Target: DUF1433 domain-containing protein from Listeria (the sequence may be one domain of it).

Target sequence: MKENDEAKSPTKQEQELITANKEDIELLLRHDFNDIDQVTLTDVEKTPMGYFINGYANGDKELSFSASITNEKFDGSLGLSDKFDSLLKADAGKSLSEIKKERNIK

Starting binder, a minibinder of 75 residues: NIIERIERDFEELVREFEEVKRKGEVEDAEELLRRIDNLLEEIKRASESIEFRRAFRRIMFRLLEMYREIKRLMQ

Predicted structure:
């Protein structure tokens, strides 16, 4: 198999996981990071320990991230590429729960 | 303390990852995948606070990159 073309299409169950968590993932990314325009969620990655939703921002695959899923929900933990991490806002530091409360989101 | 230990474990895994890529030995690759998964699990358990989640963001991303790369090499 060729490496860089191995993006997998999500199964139906994986698409449901993406759809259920897209809003929370985008909320955290836009709250904590500068210059986030588009967010693309590409696939679900499974390891024996759990699930991650992978994606990238602004049509730029170097702005890559992985969102950690616990019990079918984004738990607020992110893996970030170096380039994505460089967009961190100076005042970032609120949890997903704090952001949702601040924005009056359930 | 916990951050320093995870960082040391991560640095060791990075070194082993480069060796596995260079040598291409399957048995070493399988063990490496298990160790990456264990460290990911440890990071998730430690990431209950926002401070720890932030400290581990780049490590988590890199571990997942290494995991995918090793899986590809084993195919």
């Amino acid at each position: 198999m060729k490496e860089n073309d191995e993006a997998k299409s999500p199964t139906k169950q994986e698409q449901e996981l993406i759809t259920a968590n897209k809003e929370d993932i985008e909320l955290l990314l836009r709250h904590d990071f500068n210059d986030i325009d588009q967010v693309t969620l590409t696939d679900v990655e499974k390891t024996p320990m759990g699930y991650f939703i992978n994606g990238y921002a602004n049509g730029d695959k170097e702005l890559s991230f992985s969102a950690s899923i616990t019990n079918e929900k984004f738990d607020g933990s992110l893996g970030l590429s170096d380039k994505f991490d460089s967009l961190l806002k100076a005042d970032a530091g609120k949890s997903l729960s704090e952001i949702k409360k601040e924005r009056n989101i359930k | 303390n916990i951050i320093e230990r995870i960082e040391r474990d991560f640095e060791e895994l990075v070194r082993e990852f480069e060796e596995v890529k260079r040598k291409g030995e399957v048995e070493d690759a399988e063990e490496l995948l298990r160790r990456i998964d264990n460290l990911l699990e440890e990071i998730k358990r430690a990431s209950e606070s926002i401070e720890f989640r932030r400290a581990f963001r780049r490590i988590m991303f890199r571990l997942l990159e290494m995991y995918r790369e090793i899986k590809r090499l084993m195919q």

Every structure and every ranking below comes from computation; nobody has made these proteins or tested them, so all effects on binding are predictions.

## Step 1: F61T

Q: F61 sits on helix 3 of the binder. The mutation F61T replaces a large aromatic side chain with a small polar one. How does the design respond?

A: It ranks far worse, so the starting design remains the current lead. F61 packs against the target's S64, F65, G79, L80 and S81. With T61, the model can no longer place the binder on the target with confidence, so there are no new contacts to read. A likely reason is that threonine is too small and too polar to replace the ring's contact with F65 and L80.

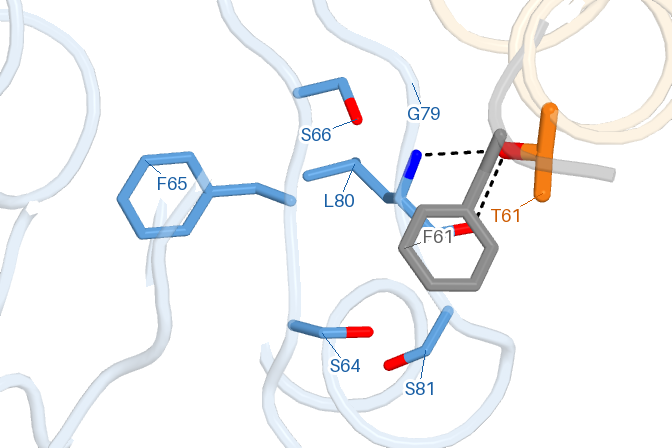
F61T on the binder, with the old side chain in gray, the new one in orange and the target's S64, F65, G79, L80 and S81 in blue. Dashes in these pictures mark polar contacts in a single prediction; the discussion ignores those that don't recur across predictions.

## Step 2: L40I, R57K, L64R

Q: L40I is on helix 2, while R57K and L64R are on helix 3. One swaps similar greasy residues, one keeps a positive charge and one adds a charge. What is the combined effect?

A: The trio is predicted to weaken binding severely, and the current lead stands. I40 loses L40's packing on target M49 and only grazes F52. K57 gives up contact with L78 but keeps its backbone H-bond with L80 and gains a salt bridge with D32. R64 still packs on F52 and adds a salt bridge with E45. Elsewhere, the binder's D37 loses its H-bonds to T47 and to the backbone of M49. Those losses may outweigh the new salt bridges, but the step cannot say which mutation is responsible.

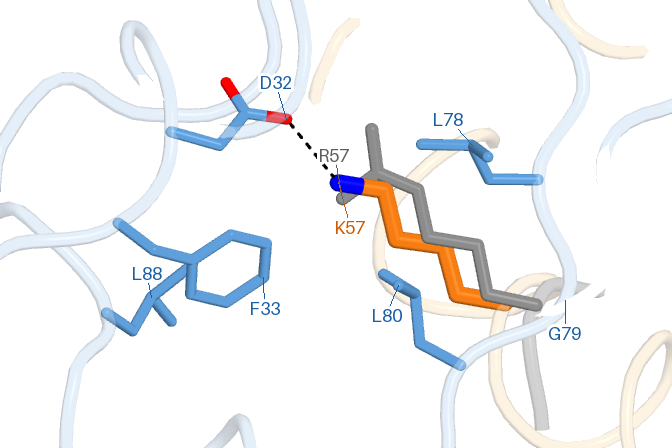
R57K on the binder, near the target's D32, L78 and L80.

## Step 3: R57S

Q: Position 57 again, this time alone. R57S trades a long, charged side chain for a short polar one. Better, worse or the same?

A: Predicted affinity increases, and the design with S57 becomes the current lead. R57 packs on target L78 and L80; S57 keeps the L80 packing, drops L78 and gains an H-bond to D85. The backbone H-bond between position 57 and L80 is present in both. The new link to D85 may explain the gain, although the binder's L40 also loses its packing on M49.

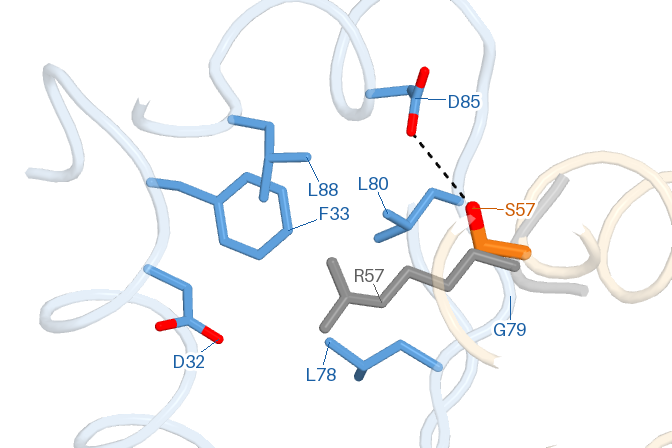
R57S on the binder, with the target's L78, L80 and D85.

## Step 4: R68H

Q: R68 lies near the end of helix 3. R68H replaces a long, positively charged side chain with a smaller aromatic ring. Does the ranking move?

A: Hardly at all, and the current lead is kept. R68 packs on target E45 and forms a salt bridge with it; H68 makes an H-bond to the same residue. Keeping a polar link to E45 may be enough to hold the ranking level. Elsewhere, R58 gains a salt bridge with D85, while M60 loses its packing on F52.

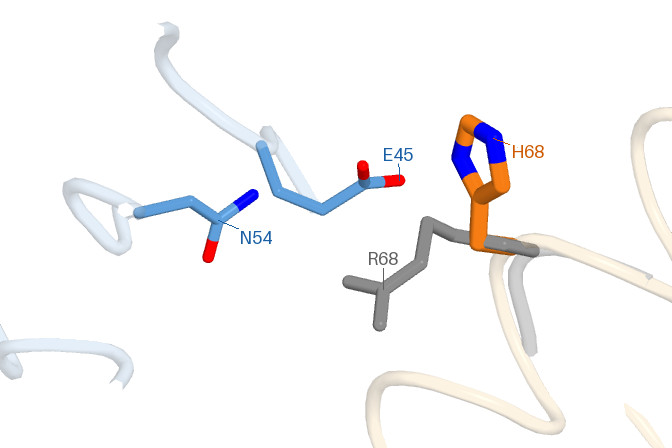
R68H on the binder, facing the target's E45.

## Step 5: I50T, S57L, Y67F

Q: All three mutations are on helix 3. I50T adds polarity, S57L removes it, and Y67F takes only a hydroxyl from the ring. What happens?

A: The design ranks far worse, leaving the current lead in place. L57 recovers packing on target L78 and keeps L80, but it loses the H-bond to D85, which a leucine side chain cannot make. T50 touches K94 instead of G93, and F67 keeps T47 and adds P48. These modest changes do not explain so large a drop, and the three effects cannot be separated.

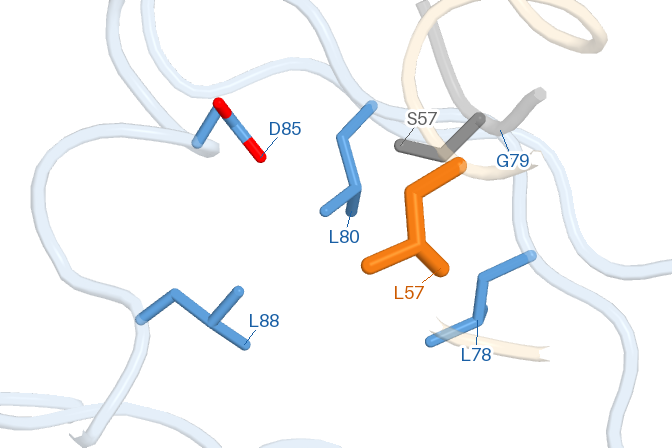
S57L on the binder, with the target's L78, L80 and D85.

## Step 6: E41D, K44W, F61W

Q: E41D shortens an acid on helix 2, K44W puts a bulky aromatic ring in place of a lysine there, and F61W enlarges the ring on helix 3. Does the added bulk pay?

A: No: binding is predicted to weaken greatly, and the current lead survives. Before the change, E41 packs on target M49, K44 reaches M49, the backbone of I69, T70 and D75, and F61 covers S64 through S81 by way of F65, G79 and L80. Afterwards the predicted complex is too uncertain to read. Tryptophan may be too large for one or both sites, but nothing here tells them apart.

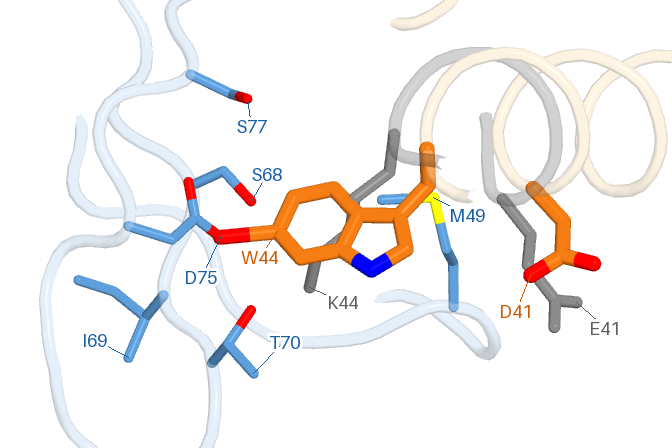
K44W and E41D on the binder, near the target's M49, I69, T70 and D75.

## Step 7: L40V, K44E, R54E

Q: L40V trims a greasy residue on helix 2. K44E, also on helix 2, and R54E, on helix 3, each turn a positive charge negative. What follows?

A: The ranking falls steeply, and the current lead is unchanged. K44 has a salt bridge with target D75, R54 packs on L88, and L40 makes only slight contact with M49 and F52. The mutant has no reliably predicted placement. One plausible cause is that E44 would repel D75 where K44 attracts it, though the other two mutations may share the blame.

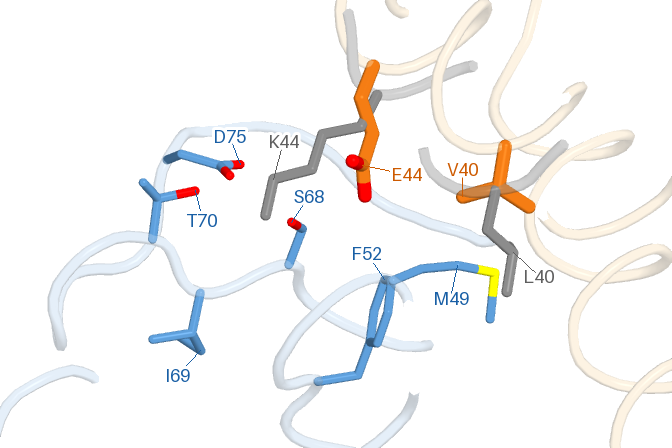
K44E and L40V on the binder, with the target's M49, F52 and D75.

## Step 8: I50L, L64V, R68A

Q: Three helix 3 mutations: I50L reshapes a greasy side chain, L64V shortens one, and R68A removes a long charged one. Can the design afford this?

A: It can: the trio is predicted to strengthen binding, and it becomes the current lead. V64 packs on target E45, F52 and S66, where L64 packs on F52 alone. L50 moves from G93 to S95. A68 scarcely reaches E45, but the binder's K71 now forms a salt bridge with that residue, and Y67 packs on it. K71 may thus make up for the lost arginine. K44 loses its salt bridge with D75, and no single mutation can claim the gain.

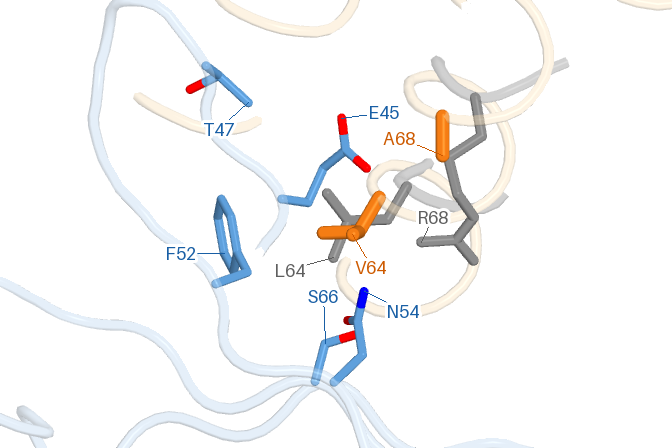
L64V and R68A on the binder, beside the target's E45, F52 and S66.

## Step 9: D37W, E41D, F61V

Q: D37W turns a small acid on helix 2 into a large aromatic residue, E41D shortens its neighbor, and F61V trims the helix 3 ring to a small greasy side chain. Where does this land?

A: It ranks worse, and the current lead holds. W37 still packs on target P48 and M49 but loses D37's H-bonds to T47 and to the backbone of M49. D41 keeps its contact with M49. V61 stays on F65, G79 and L80 but no longer reaches S64 or S81. Valine's smaller size may leave part of that surface uncovered, yet the mutations were made together.

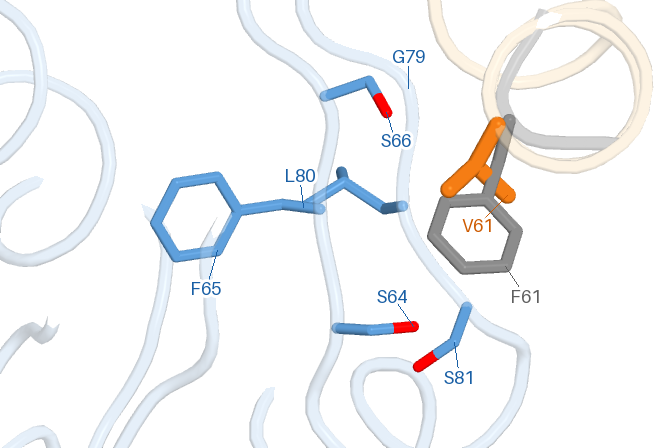
F61V on the binder, with the target's S64, F65, G79, L80 and S81.

## Step 10: D37M, M60N, K71Y

Q: D37M, on helix 2, swaps an acid for a greasy chain. On helix 3, M60N does the reverse with a polar amide, and K71Y replaces a positive charge with an aromatic ring. How does it rank?

A: Far worse, so the current lead carries on. D37 supplies H-bonds to target T47 and the M49 backbone, M60 packs on F52 and G79, and K71 pairs with E45 and H-bonds to the backbone of K46. The mutant complex cannot be modelled with confidence. Polar N60 is probably a poor partner for F52, but the contribution of each mutation is unknown.

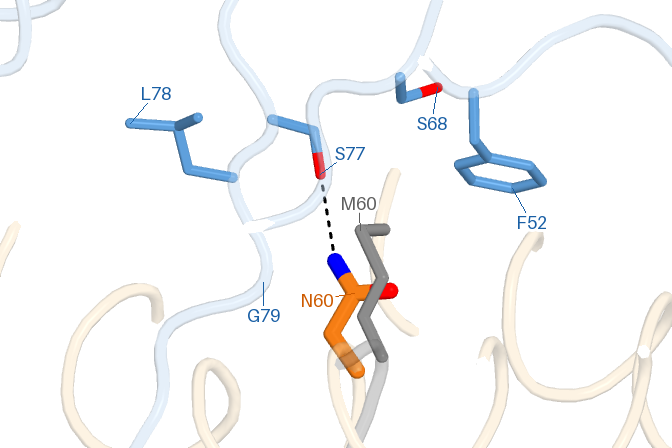
M60N on the binder, near the target's F52 and G79.

## Step 11: D28E

Q: D28E, on helix 2, lengthens an acid and keeps its charge. Does it matter?

A: The ranking is essentially flat, and the current lead stays. Neither D28 nor E28 has a steady contact with the target. With the charge unchanged and no contact at stake, a neutral result is unsurprising.

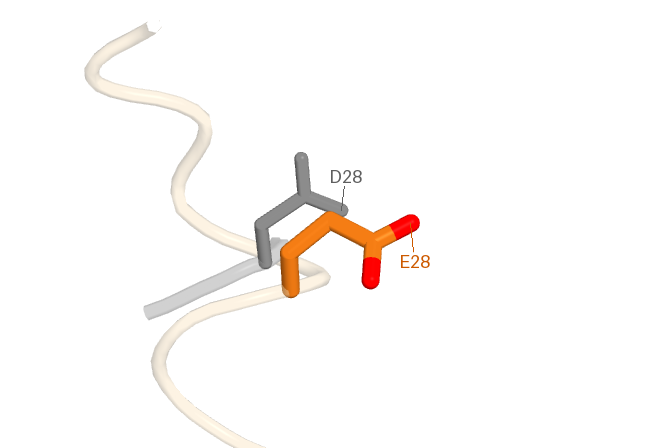
D28E on the binder, with no target residue close enough to be drawn.

## Step 12: E12V, K44L, L50F

Q: E12V, on helix 1, and K44L, on helix 2, replace charged residues with greasy ones; L50F, on helix 3, brings in an aromatic ring. Is this a good trade?

A: Predicted affinity increases, and this design takes over as the current lead. L44 gives up K44's H-bond to the backbone of target I69 and packs on M49, F52 and S68. F50 leaves S95 for L88, A92 and G93. Position 12 touches nothing on the target before or after. The added greasy contact at 44 and 50 may drive the improvement, but the shares are not resolved.

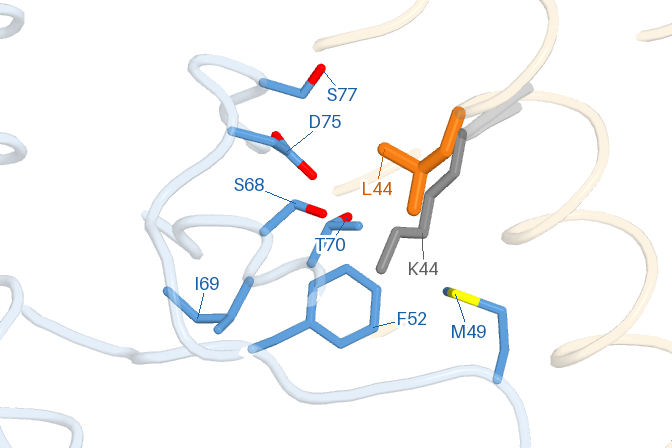
K44L on the binder, with the target's M49, F52, S68 and I69.

## Step 13: L40I, L44K, R58K

Q: L44K restores the lysine on helix 2, beside L40I. On helix 3, R58K swaps one positive charge for another. What does the model say?

A: The design ranks worse, and the current lead remains. K44 regains H-bonds to target S68 and T70 and a salt bridge with D75, but loses packing on M49 and F52. I40 still packs on F52. K58 moves the salt bridge from D82 to D85. Greasy contact at position 44 may be worth more than the polar links, although D37 and M60 also lose contacts elsewhere.

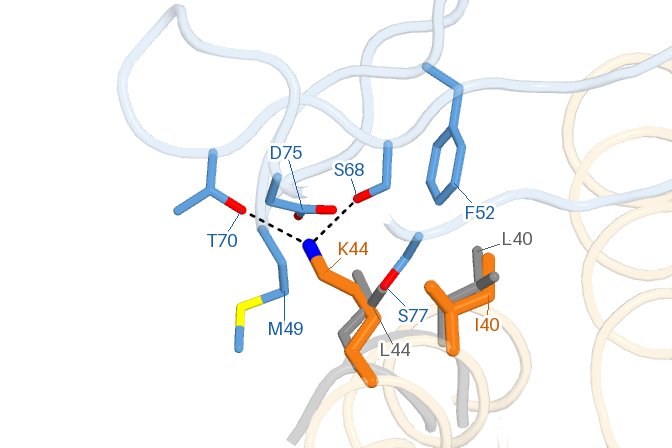
L44K and L40I on the binder, near the target's M49, F52, S68, T70 and D75.

## Step 14: L44N, M60L, Y67S

Q: L44N makes a helix 2 position polar. On helix 3, M60L reshapes a greasy chain and Y67S removes a ring. Does the design tolerate it?

A: Not well: binding is predicted to weaken, and the current lead is retained. N44 keeps target M49 but loses F52 and S68. L60 holds F52, L78 and G79 but drops S77. S67 just brushes E45 and no longer packs on T47. D37 also loses its H-bonds to T47 and the M49 backbone. The smaller, more polar side chains at 44 and 67 probably cover less of the target, with no way to divide the blame.

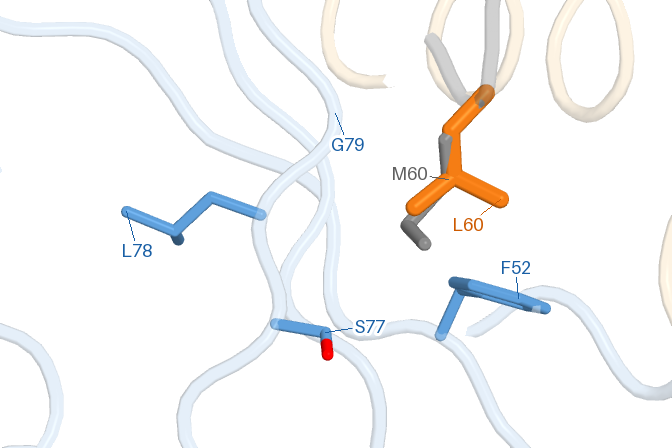
M60L on the binder, with the target's F52, S77, L78 and G79.

## Step 15: V20A

Q: V20A trims a greasy residue on helix 1. Any effect?

A: Almost none, and the current lead is unaltered. Neither V20 nor A20 has a steady target contact, which fits the flat result.

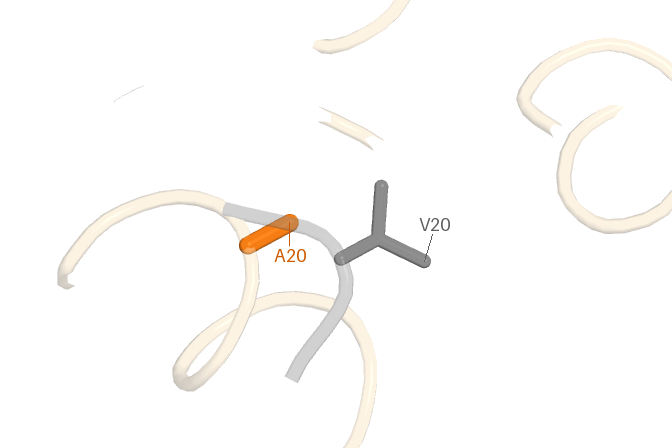
V20A on the binder, with no target residue near enough to be drawn.

## Step 16: D37L, S49N, R58K

Q: D37L replaces an acid on helix 2 with a greasy residue, S49N alters a loop, and R58K keeps its positive charge on helix 3. What is the net result?

A: The ranking is about level, and the current lead stays put. L37 loses the H-bonds to target T47 and the M49 backbone, but packs on T47, P48 and M49. Position 49 has no steady target contact. K58 packs on D82 and D85 without R58's salt bridge. Greasy packing by L37 may offset its lost H-bonds.

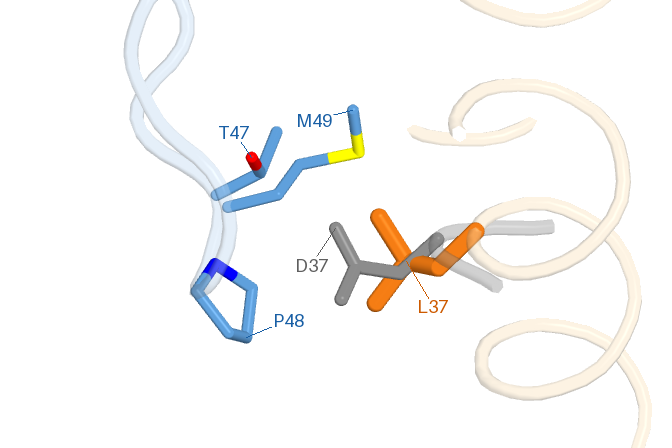
D37L on the binder, with the target's T47, P48 and M49.

## Step 17: V26E, R58K, K71R

Q: V26E adds a negative charge on helix 2, while R58K and K71R exchange positive residues on helix 3. Does anything shift?

A: Very little; predicted affinity is about the same, and the current lead is not replaced. Position 26 has no steady target contact. K58 forms its salt bridge with target D85 rather than D82. R71 keeps the salt bridge with E45 but loses the H-bond to the backbone of K46. Conserved positive charge probably explains the small effect.

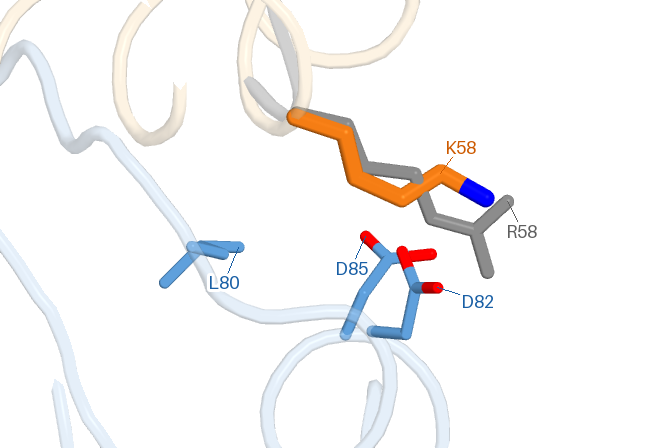
R58K on the binder, facing the target's D82 and D85.

## The overall best

The best design is the one from step 12, carrying E12V, K44L, I50F, R57S, L64V and R68A relative to the start. It ranks far better than the starting design, with a confidently predicted interface.

Final sequence: NIIERIERDFEVLVREFEEVKRKGEVEDAEELLRRIDNLLEEILRASESFEFRRAFSRIMFRLVEMYAEIKRLMQ

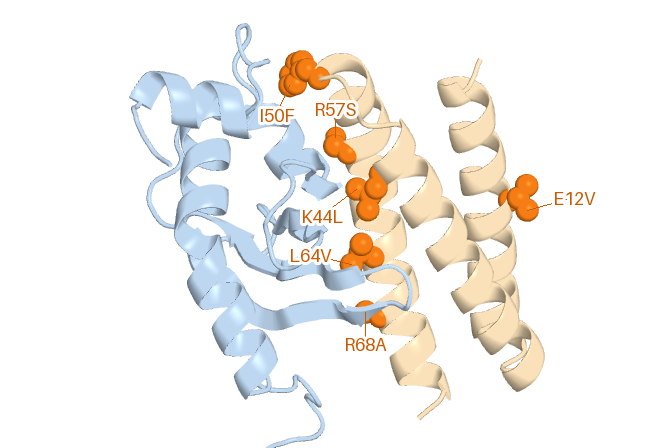
The whole final complex, with the target in pale blue, the binder in pale orange and the side chains that differ from the start as orange spheres.

## What this target wants from a binder

Q: Which positions carry the interface, and what should each one hold?

A: The predictions favor phenylalanine at 61, against F65, G79 and L80: threonine alone is very costly, and valine and tryptophan appear only in losing groups. Serine at 57 is the clearest gain, since it was tested alone. Greasy residues seem to suit 44, 50, 60 and 64, facing M49, F52, L78 and L88, but their evidence comes from combined mutations.

Positive charge fits 58, near D82 and D85, and 71, near E45; lysine and arginine look interchangeable there in the last step. Position 68 can lose its charge when K71 covers E45. Position 37 accepts aspartate or leucine, while tryptophan and methionine occur only in losing groups. Y67 is best left alone on present evidence.

What to avoid is a small polar residue at 61 and, more tentatively, negative charge at 44 or 54 and polar residues at 44 or 60. Positions 20 and 28, away from the target, matter little in the changes tried.